# Nanobody recognition of the sheet and C-terminal tail of ThiS

This site on the thiamine biosynthesis protein ThiS, from the Bacteroidota/Chlorobiota group, posed a problem of mixed chemistry. Aliphatic side chains on a β-sheet lay beside charged arginines and a polar, glycine-rich tail, so a binder had to cover a greasy surface while accommodating groups that are costly to remove from water.

Target sequence: MTIYLNDTAKECESSISLLGFLQTESLAEARGIAVAVNQSVVPRSDWETYQLKNQDQVMVIRATQGG

Starting nanobody (VHH): EVQLVESGGGLVQAGGSLRLFCAASGFTVSDDVIAWLRQAPGKRREWVADINLDGETDYADSVKDRFTISRDNAKNTVSLQMNSLKPEDTAIYFCARFDLELDEDGNVVTKGKIYWGQGTQVTVSS

In silico complex, binder last:
Amino acid sequence: MTIYLNDTAKECESSISLLGFLQTESLAEARGIAVAVNQSVVPRSDWETYQLKNQDQVMVIRATQGG
Amino acid sequence: EVQLVESGGGLVQAGGSLRLFCAASGFTVSDDVIAWLRQAPGKRREWVADINLDGETDYADSVKDRFTISRDNAKNTVSLQMNSLKPEDTAIYFCARFDLELDEDGNVVTKGKIYWGQGTQVTVSS
Repeated sequence: MTIYLNDTAKECESSISLLGFLQTESLAEARGIAVAVNQSVVPRSDWETYQLKNQDQVMVIRATQGG
Repeated sequence: EVQLVESGGGLVQAGGSLRLFCAASGFTVSDDVIAWLRQAPGKRREWVADINLDGETDYADSVKDRFTISRDNAKNTVSLQMNSLKPEDTAIYFCARFDLELDEDGNVVTKGKIYWGQGTQVTVSS
């Protein structure tokens, strides 16, 4: 399925959690980031259970300099 | 109340420049992540640039080296300088505030809200 990460389309598995997707993008261990899906911020504790759907827009921003 | 008001949009020829402004009220722009996004007709709203609490900036590859996001804390505004504009930059440009709660490690701990302005139209003619 296609997931949009910021300005870029990414192809990924047809069934993947937000955490799984972020792991494939090497972002799961990043500190100080905020992640939103379809304009709703998803807290870190929810990443493992949040299931992505085809065409979901994932936005990753650096909220603070690594800490 | 929290408000974001965009201005500075208009019609410009390809190769030209515009400067967009996002005026904030009800919060301090340096306390949150402020982003510019854009939406062309029939397309998804896409991220363009952001500036974080530490003043660090990030840009989409499609606008890198042409657009500059900056923050004016005295005026409580964020601006987007757009140079070397292309017809592909035609869109409604939105300013967005990410209202975040962070723990000591920098993790977002609660479901946050994104606040949007009404948008300002930028049209780049060939």

All structures and outcomes were computed, with each variant judged on its predicted interface and none by experiment. Each was built on and compared with the best design so far, called the reference. Numbering is sequential along each chain rather than by an antibody scheme, and residues belong to the nanobody unless assigned to the target.

## CDR2, CDR3 and the rim of the sheet

The variant Val33→Ile + Asn52→Tyr + Glu56→Tyr underperformed the starting design in silico. Val33 had rested on target Ile61 and Ala63, Asn52 had also met that alanine, and Glu56 had paired with target Arg62. No reliable pose emerged, so crowding and the loss of an ion pair were only plausible explanations.

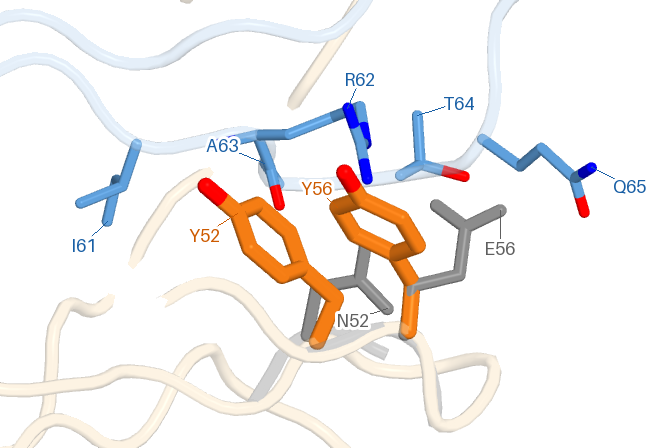
Asn52→Tyr and Glu56→Tyr, overlaid on the reference pose near target Ile61 to Gln65, with old side chains gray, new ones orange and target residues blue. Throughout, dashed lines are the polar contacts of just the one model drawn; some don't hold up in repeat predictions, and the text doesn't count them.

Predicted affinity was also lower for Asn52→Asp + Leu100→Arg + Asp105→Asn, which could not be placed with confidence. Leu100 had covered target Ala34 and Val41, an apolar patch probably ill suited to arginine. The variant also gave up the charge with which Asp105 had engaged target Arg31.

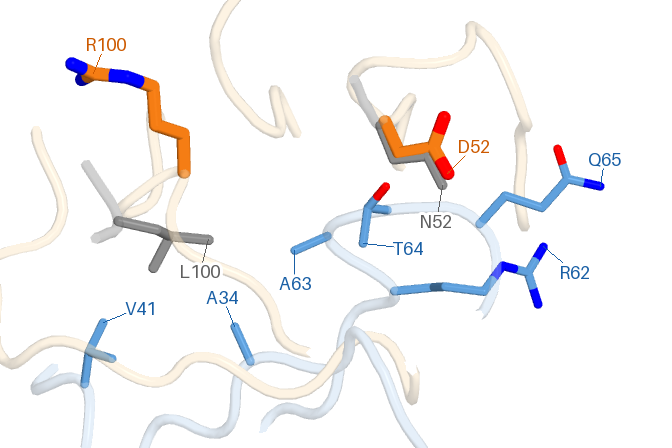
Asn52→Asp and Leu100→Arg, overlaid on the reference pose near target Ala34, Val41 and Ala63.

Val33→Leu + Asp54→Glu + Leu102→Tyr was computed to be unfavorable. Leu33 kept target Ala63 but lost Ile61, and the longer Glu54 lacked the hydrogen bonds that aspartate had made to target Thr64 and the Gln65 backbone. Leu100 also left target Ala34. A new contact between Tyr102 and target Thr64 apparently did not compensate.

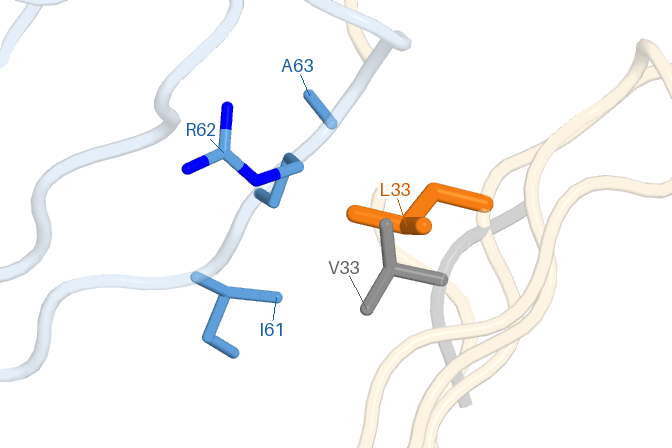
Val33→Leu beside target Ile61, Arg62 and Ala63.

With Leu53→Tyr + Gly106→Leu + Asn107→Leu, the modelled interface improved greatly, and all three mutations entered the reference. Whereas Asn107 had lain against target Arg44, Leu107 packed against target Arg31 and Gly66 and took over the backbone hydrogen bond to target Gly32 from position 106, where the new leucine only grazed the target. Val109 replaced Val108 on target Ala34, suggesting that CDR3 had shifted register by one residue. Tyr53 kept the backbone bond to target Ala63 and added packing there. The individual contributions were not separated.

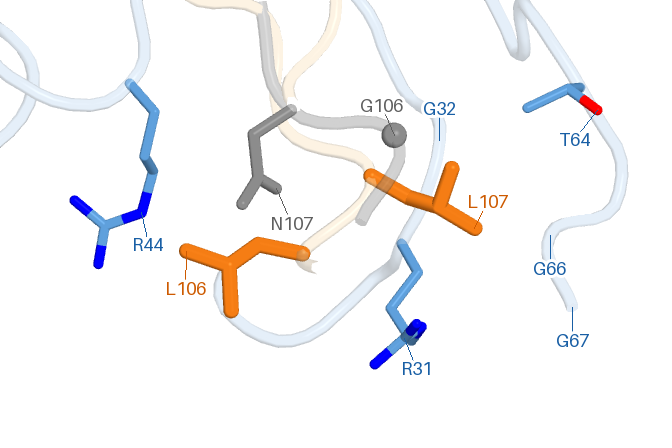
Asn107→Leu and Gly106→Leu near target Arg31, Gly32, Arg44 and Gly66.

## The CDR3 tip and the aliphatic face

Leu102→Phe + Asp105→Glu + Leu106→Asp left predicted affinity about the same and was not retained. Phe102 settled against target Gly32 and Ala63, where leucine had made only glancing contacts. Glu105 preserved a backbone hydrogen bond to target Arg31, and Asp106 added another, but the extra contacts brought no net gain.

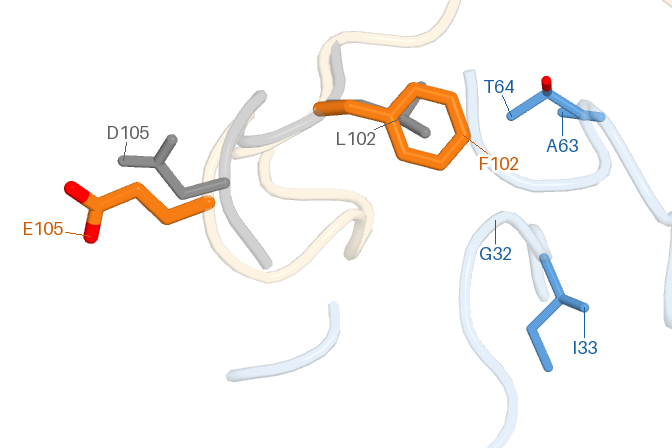
Leu102→Phe and Asp105→Glu with target Gly32, Ile33, Ala63 and Thr64.

The predicted effect of Asp50→Leu + Val109→Glu + Gly112→Ile was strongly negative, and the pose was uncertain. In the reference, Asp50 lay on target Ile61, Gly112 skirted target Val41, and Val109 covered target Ala34 while bonding to the backbone of target Arg44. Burying a carboxylate at 109 could have been costly, as could added bulk at 112.

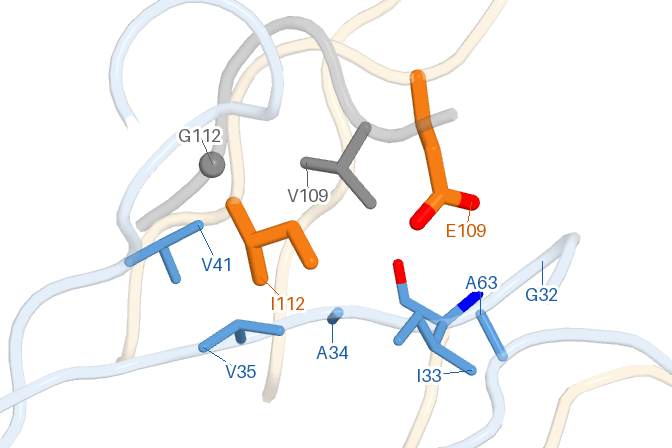
Val109→Glu and Gly112→Ile, overlaid on the reference pose near target Ala34 and Val41.

Thr57→Ile + Leu102→Phe + Leu106→Asp performed on a par with the reference in silico and was set aside. Phe102 reached target Gly32, Ile33 and Ala63, and Asp106 again bonded to target Arg31. Position 57, previously without a stable contact, now brushed target Arg62, which gained a salt bridge from binder Asp58. Positions 102 and 106 thus seemed fairly permissive.

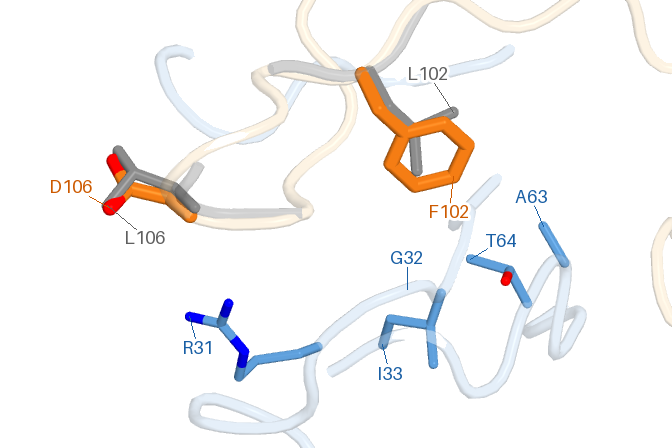
Leu102→Phe and Leu106→Asp near target Arg31, Gly32, Ile33 and Ala63.

Asp50→Ile + Phe98→Met + Leu100→Met had far lower predicted affinity and gave no trustworthy pose. Phe98 had covered target Met59 and Ile61, Asp50 had shared that isoleucine, and Leu100 had covered target Ala34 and Val41. Flexible methionines may have fitted the sheet less well than a ring and a branched chain, although the change at 50 could equally have been responsible.

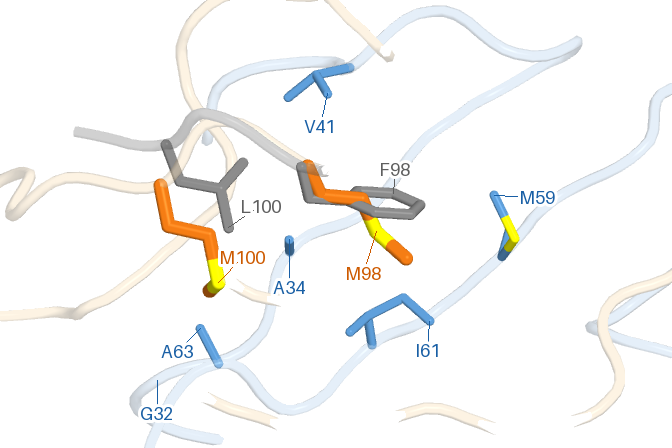
Leu100→Met and Phe98→Met, overlaid on the reference pose near target Ala34, Val41, Met59 and Ile61.

## CDR2 along the target's tail

Tyr53→Ser + Glu56→His + Val108→Tyr was computed to be roughly neutral, leaving the reference in place. Ser53 let go of target Ala63, His56 exchanged contacts with target Gln65 for packing against Arg62, and Tyr108 lay on target Arg44 as valine had. Asn52, Asp105 and Leu107 also lost interactions. The contacts did not explain why these losses were tolerated.

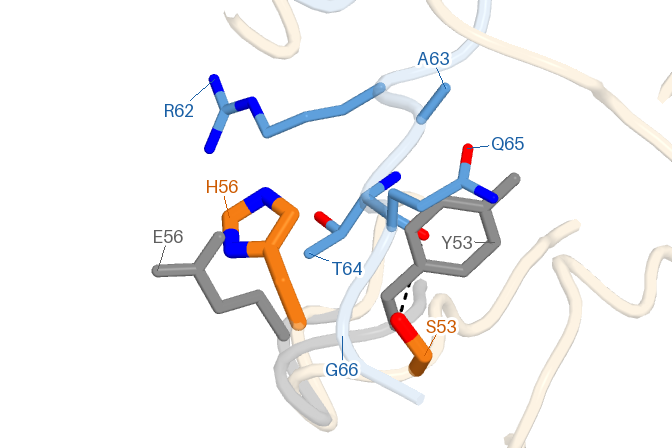
Glu56→His and Tyr53→Ser along target Arg62 to Gly66.

On introducing Asp50→Phe + Asn52→Lys + Gly112→Tyr, the modelled interface deteriorated sharply. Asn52 had hydrogen-bonded to the backbone of target Arg62 and packed against Ala63, a close fit that a long lysine would be unlikely to reproduce. Aromatic rings also replaced small residues beside target Ile61 and Val41. Without a dependable pose, crowding remained a conjecture.

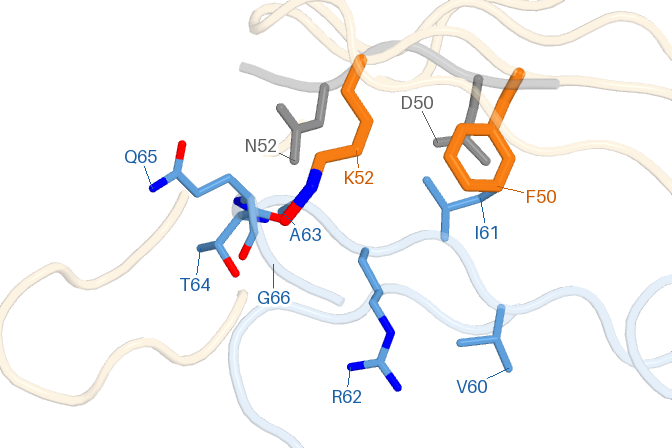
Asn52→Lys and Asp50→Phe beside target Val60 to Gly66.

Asp54→Pro + Glu56→Pro + Ile114→Ser underperformed by a wide margin in silico, again with no settled pose. Proline could not supply the side-chain hydrogen bonds that the two acids had offered target Thr64 and Gln65, and it may have distorted CDR2. Serine, meanwhile, removed the hydrocarbon that Ile114 had laid against target Gln39 and Val41.

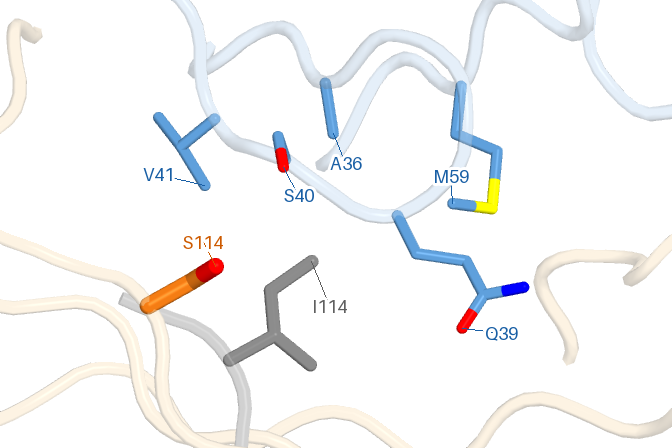
Ile114→Ser near target Ala36, Gln39, Val41 and Met59.

Tyr53→Arg + Thr57→Ile + Asp105→Glu outperformed the reference in silico and replaced it. Arg53 hydrogen-bonded to target Thr64, where tyrosine had engaged target Ala63. Ile57 only grazed target Arg62, but that arginine gained packing from binder Glu56 and a salt bridge from binder Asp58. Glu105 kept the backbone bond to target Arg31. The mutations at 57 and 105 had each appeared in neutral variants, but with different partners, so the gain could not be assigned to Arg53 alone.

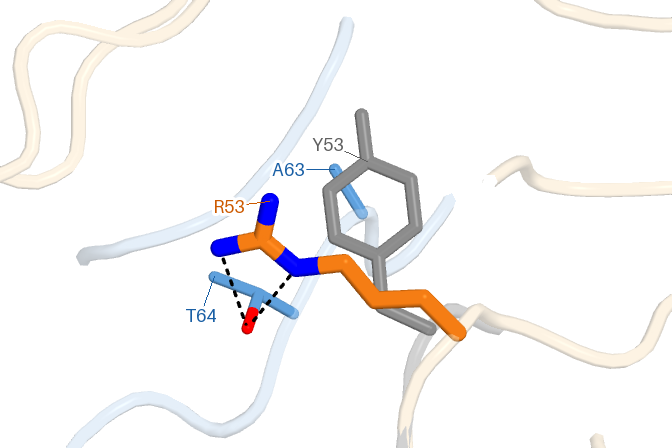
Tyr53→Arg beside target Ala63 and Thr64.

## Around the target's arginines

Val33→Ile + Leu106→Gly + Leu107→Asp was computed to be highly unfavorable. Ile33 retained valine's partners, whereas Asp107 abandoned leucine's packing and its backbone bond to target Gly32 for salt bridges with target Arg31 and Arg44. Val108 displaced Val109 from target Ala34, and Arg53 lost its hydrogen bond. CDR3 appeared to have slipped back toward its starting register, at a cost that the ion pairs did not repay.

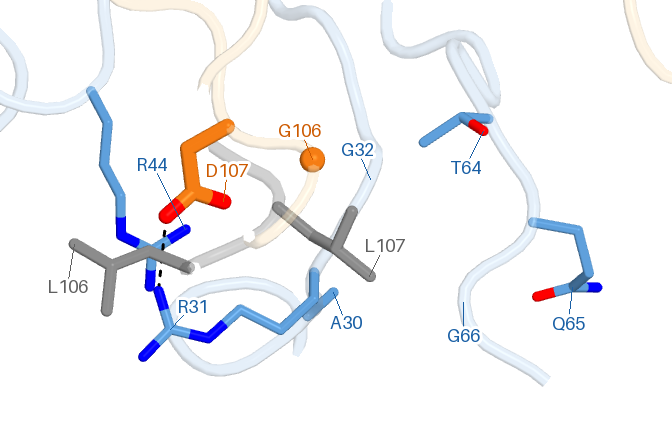
Leu107→Asp and Leu106→Gly near target Arg31, Gly32, Arg44 and Gly66.

For Arg53→Thr + Leu102→Ile + Leu107→Glu, predicted affinity was much lower. Glu107 moved onto target Arg44, Leu106 took the backbone bond to target Gly32, and Val109 lost its hold on target Ala34 and Arg44, suggesting the same slippage. Thr53 did not keep the hydrogen bond to target Thr64, and Ile102 moved to that residue from target Ala63.

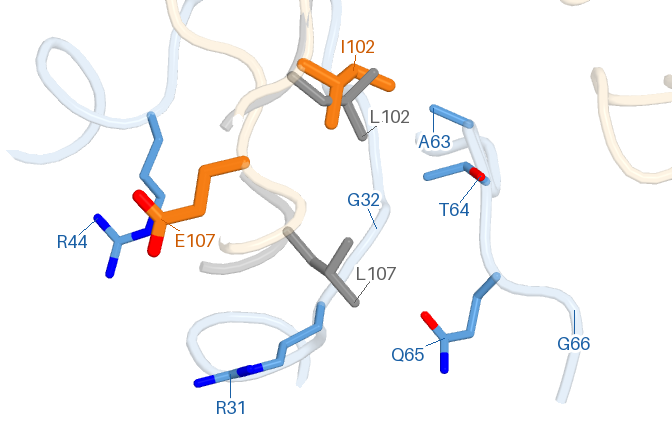
Leu107→Glu and Leu102→Ile with target Arg31, Arg44, Ala63 and Thr64.

Asp54→Asn + Leu106→Asp + Leu107→Asn had a large negative predicted effect. Asp106 paired with target Arg31 and bonded to the Gly32 backbone, while Asn107 and Val108 returned to their starting partners, target Arg44 and Ala34. Hydrogen bonds from positions 53 and 54 to the tail disappeared. Since Asp106 had been tolerated beside Leu107, the other two mutations were the likelier causes.

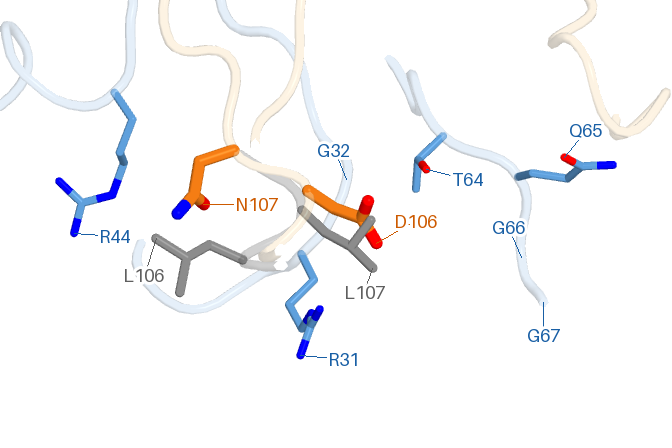
Leu107→Asn and Leu106→Asp near target Arg31, Gly32, Arg44 and Thr64.

The modelled interface deteriorated markedly with Asp58→Gln + Val108→Glu + Gly112→Tyr. Target Arg62 lost its salt bridges to both binder positions 56 and 58, and Arg53 released target Thr64. Glu108 still lay on target Arg44 but formed no ion pair. Tyr112 gained packing against target Val41 and Pro43, yet the ring may have needed room that glycine had left free.

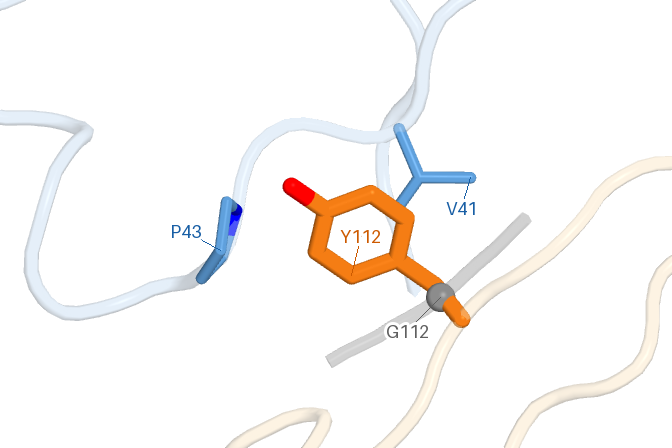
Gly112→Tyr beside target Val41 and Pro43.

Leu106→Gln + Leu107→Glu + Val109→Tyr substantially underperformed in silico. Gln106 made no lasting contact, and Glu107 traded leucine's packing and backbone bond for a salt bridge with target Arg31. Tyr109 kept valine's contacts and spread onto target Gly32, Ile33 and Ala63. Its bulk may have displaced the tail, since Arg53 and Asp54 lost target Thr64 and Leu102 lost target Ala63.

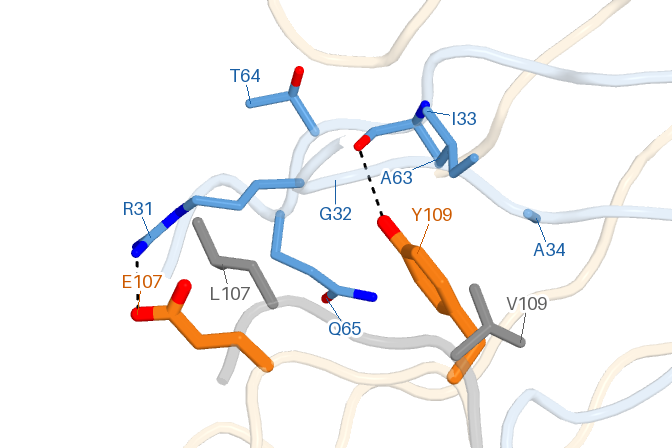
Val109→Tyr and Leu107→Glu near target Arg31 to Ala34 and Ala63.

Asp58→Lys + Val109→Leu + Thr110→Ser gave far lower predicted affinity. Lys58 replaced a salt bridge with a like charge beside target Arg62, which also lost its pairing with binder Glu56, so repulsion was a likely contributor. Leu109 switched its backbone bond from target Arg44 to Ile33, while Ser110, like threonine, remained marginal near target Pro43.

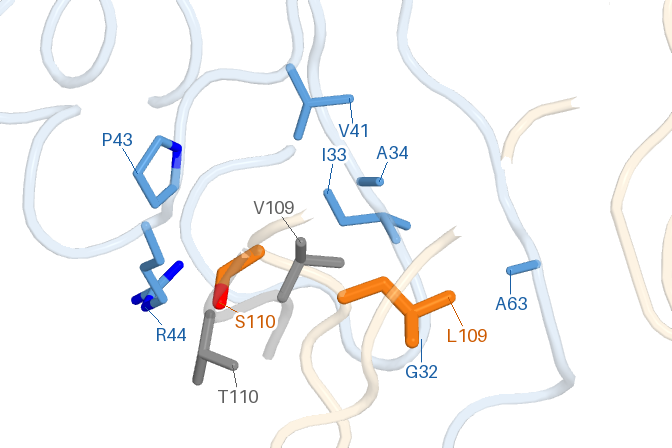
Val109→Leu and Thr110→Ser near target Ile33, Ala34, Pro43 and Arg44.

## The interface as a whole

The best design carried Leu53→Arg + Thr57→Ile + Asp105→Glu + Gly106→Leu + Asn107→Leu. It far outperformed the starting nanobody in silico, and its interface was predicted with confidence.

Final sequence: EVQLVESGGGLVQAGGSLRLFCAASGFTVSDDVIAWLRQAPGKRREWVADINRDGEIDYADSVKDRFTISRDNAKNTVSLQMNSLKPEDTAIYFCARFDLELDEELLVVTKGKIYWGQGTQVTVSS

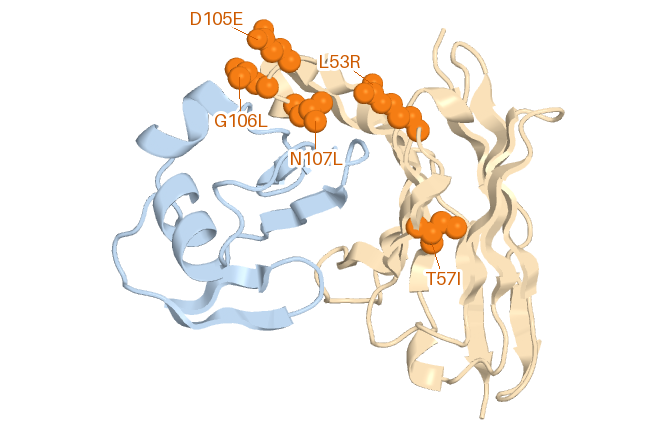
The final complex, with the target pale blue, the binder pale orange and side chains that differ from the start as orange spheres.

Because mutations were always combined, preferences at single positions remained inferences. Over the sheet, the predictions favored a closely fitted apolar surface: Val33 and Phe98 around target Ile61, Leu100 and Val109 on target Ala34, and Ile114 by target Gln39 and Val41, supported by framework Leu37, Trp47 and Trp116. At the CDR3 tip they favored leucine at 107, lying against target Arg31 and Gly66, in a register that bonded the backbones of 107 and 109 to target Gly32 and Arg44. Along the tail they favored polar partners, namely Asn52, Arg53 and Asp54 for hydrogen bonds, and acids at 58 and, less strictly, 56 for target Arg62.

Positions 53, 102, 105, 106 and 108 accepted some variation. The predictions disfavored variants with acidic or amide side chains at 107, even when salt bridges formed, as well as those with charge at 100 or 109, bulky residues at 50 or 112, proline at 54 and 56, or no acid at 58.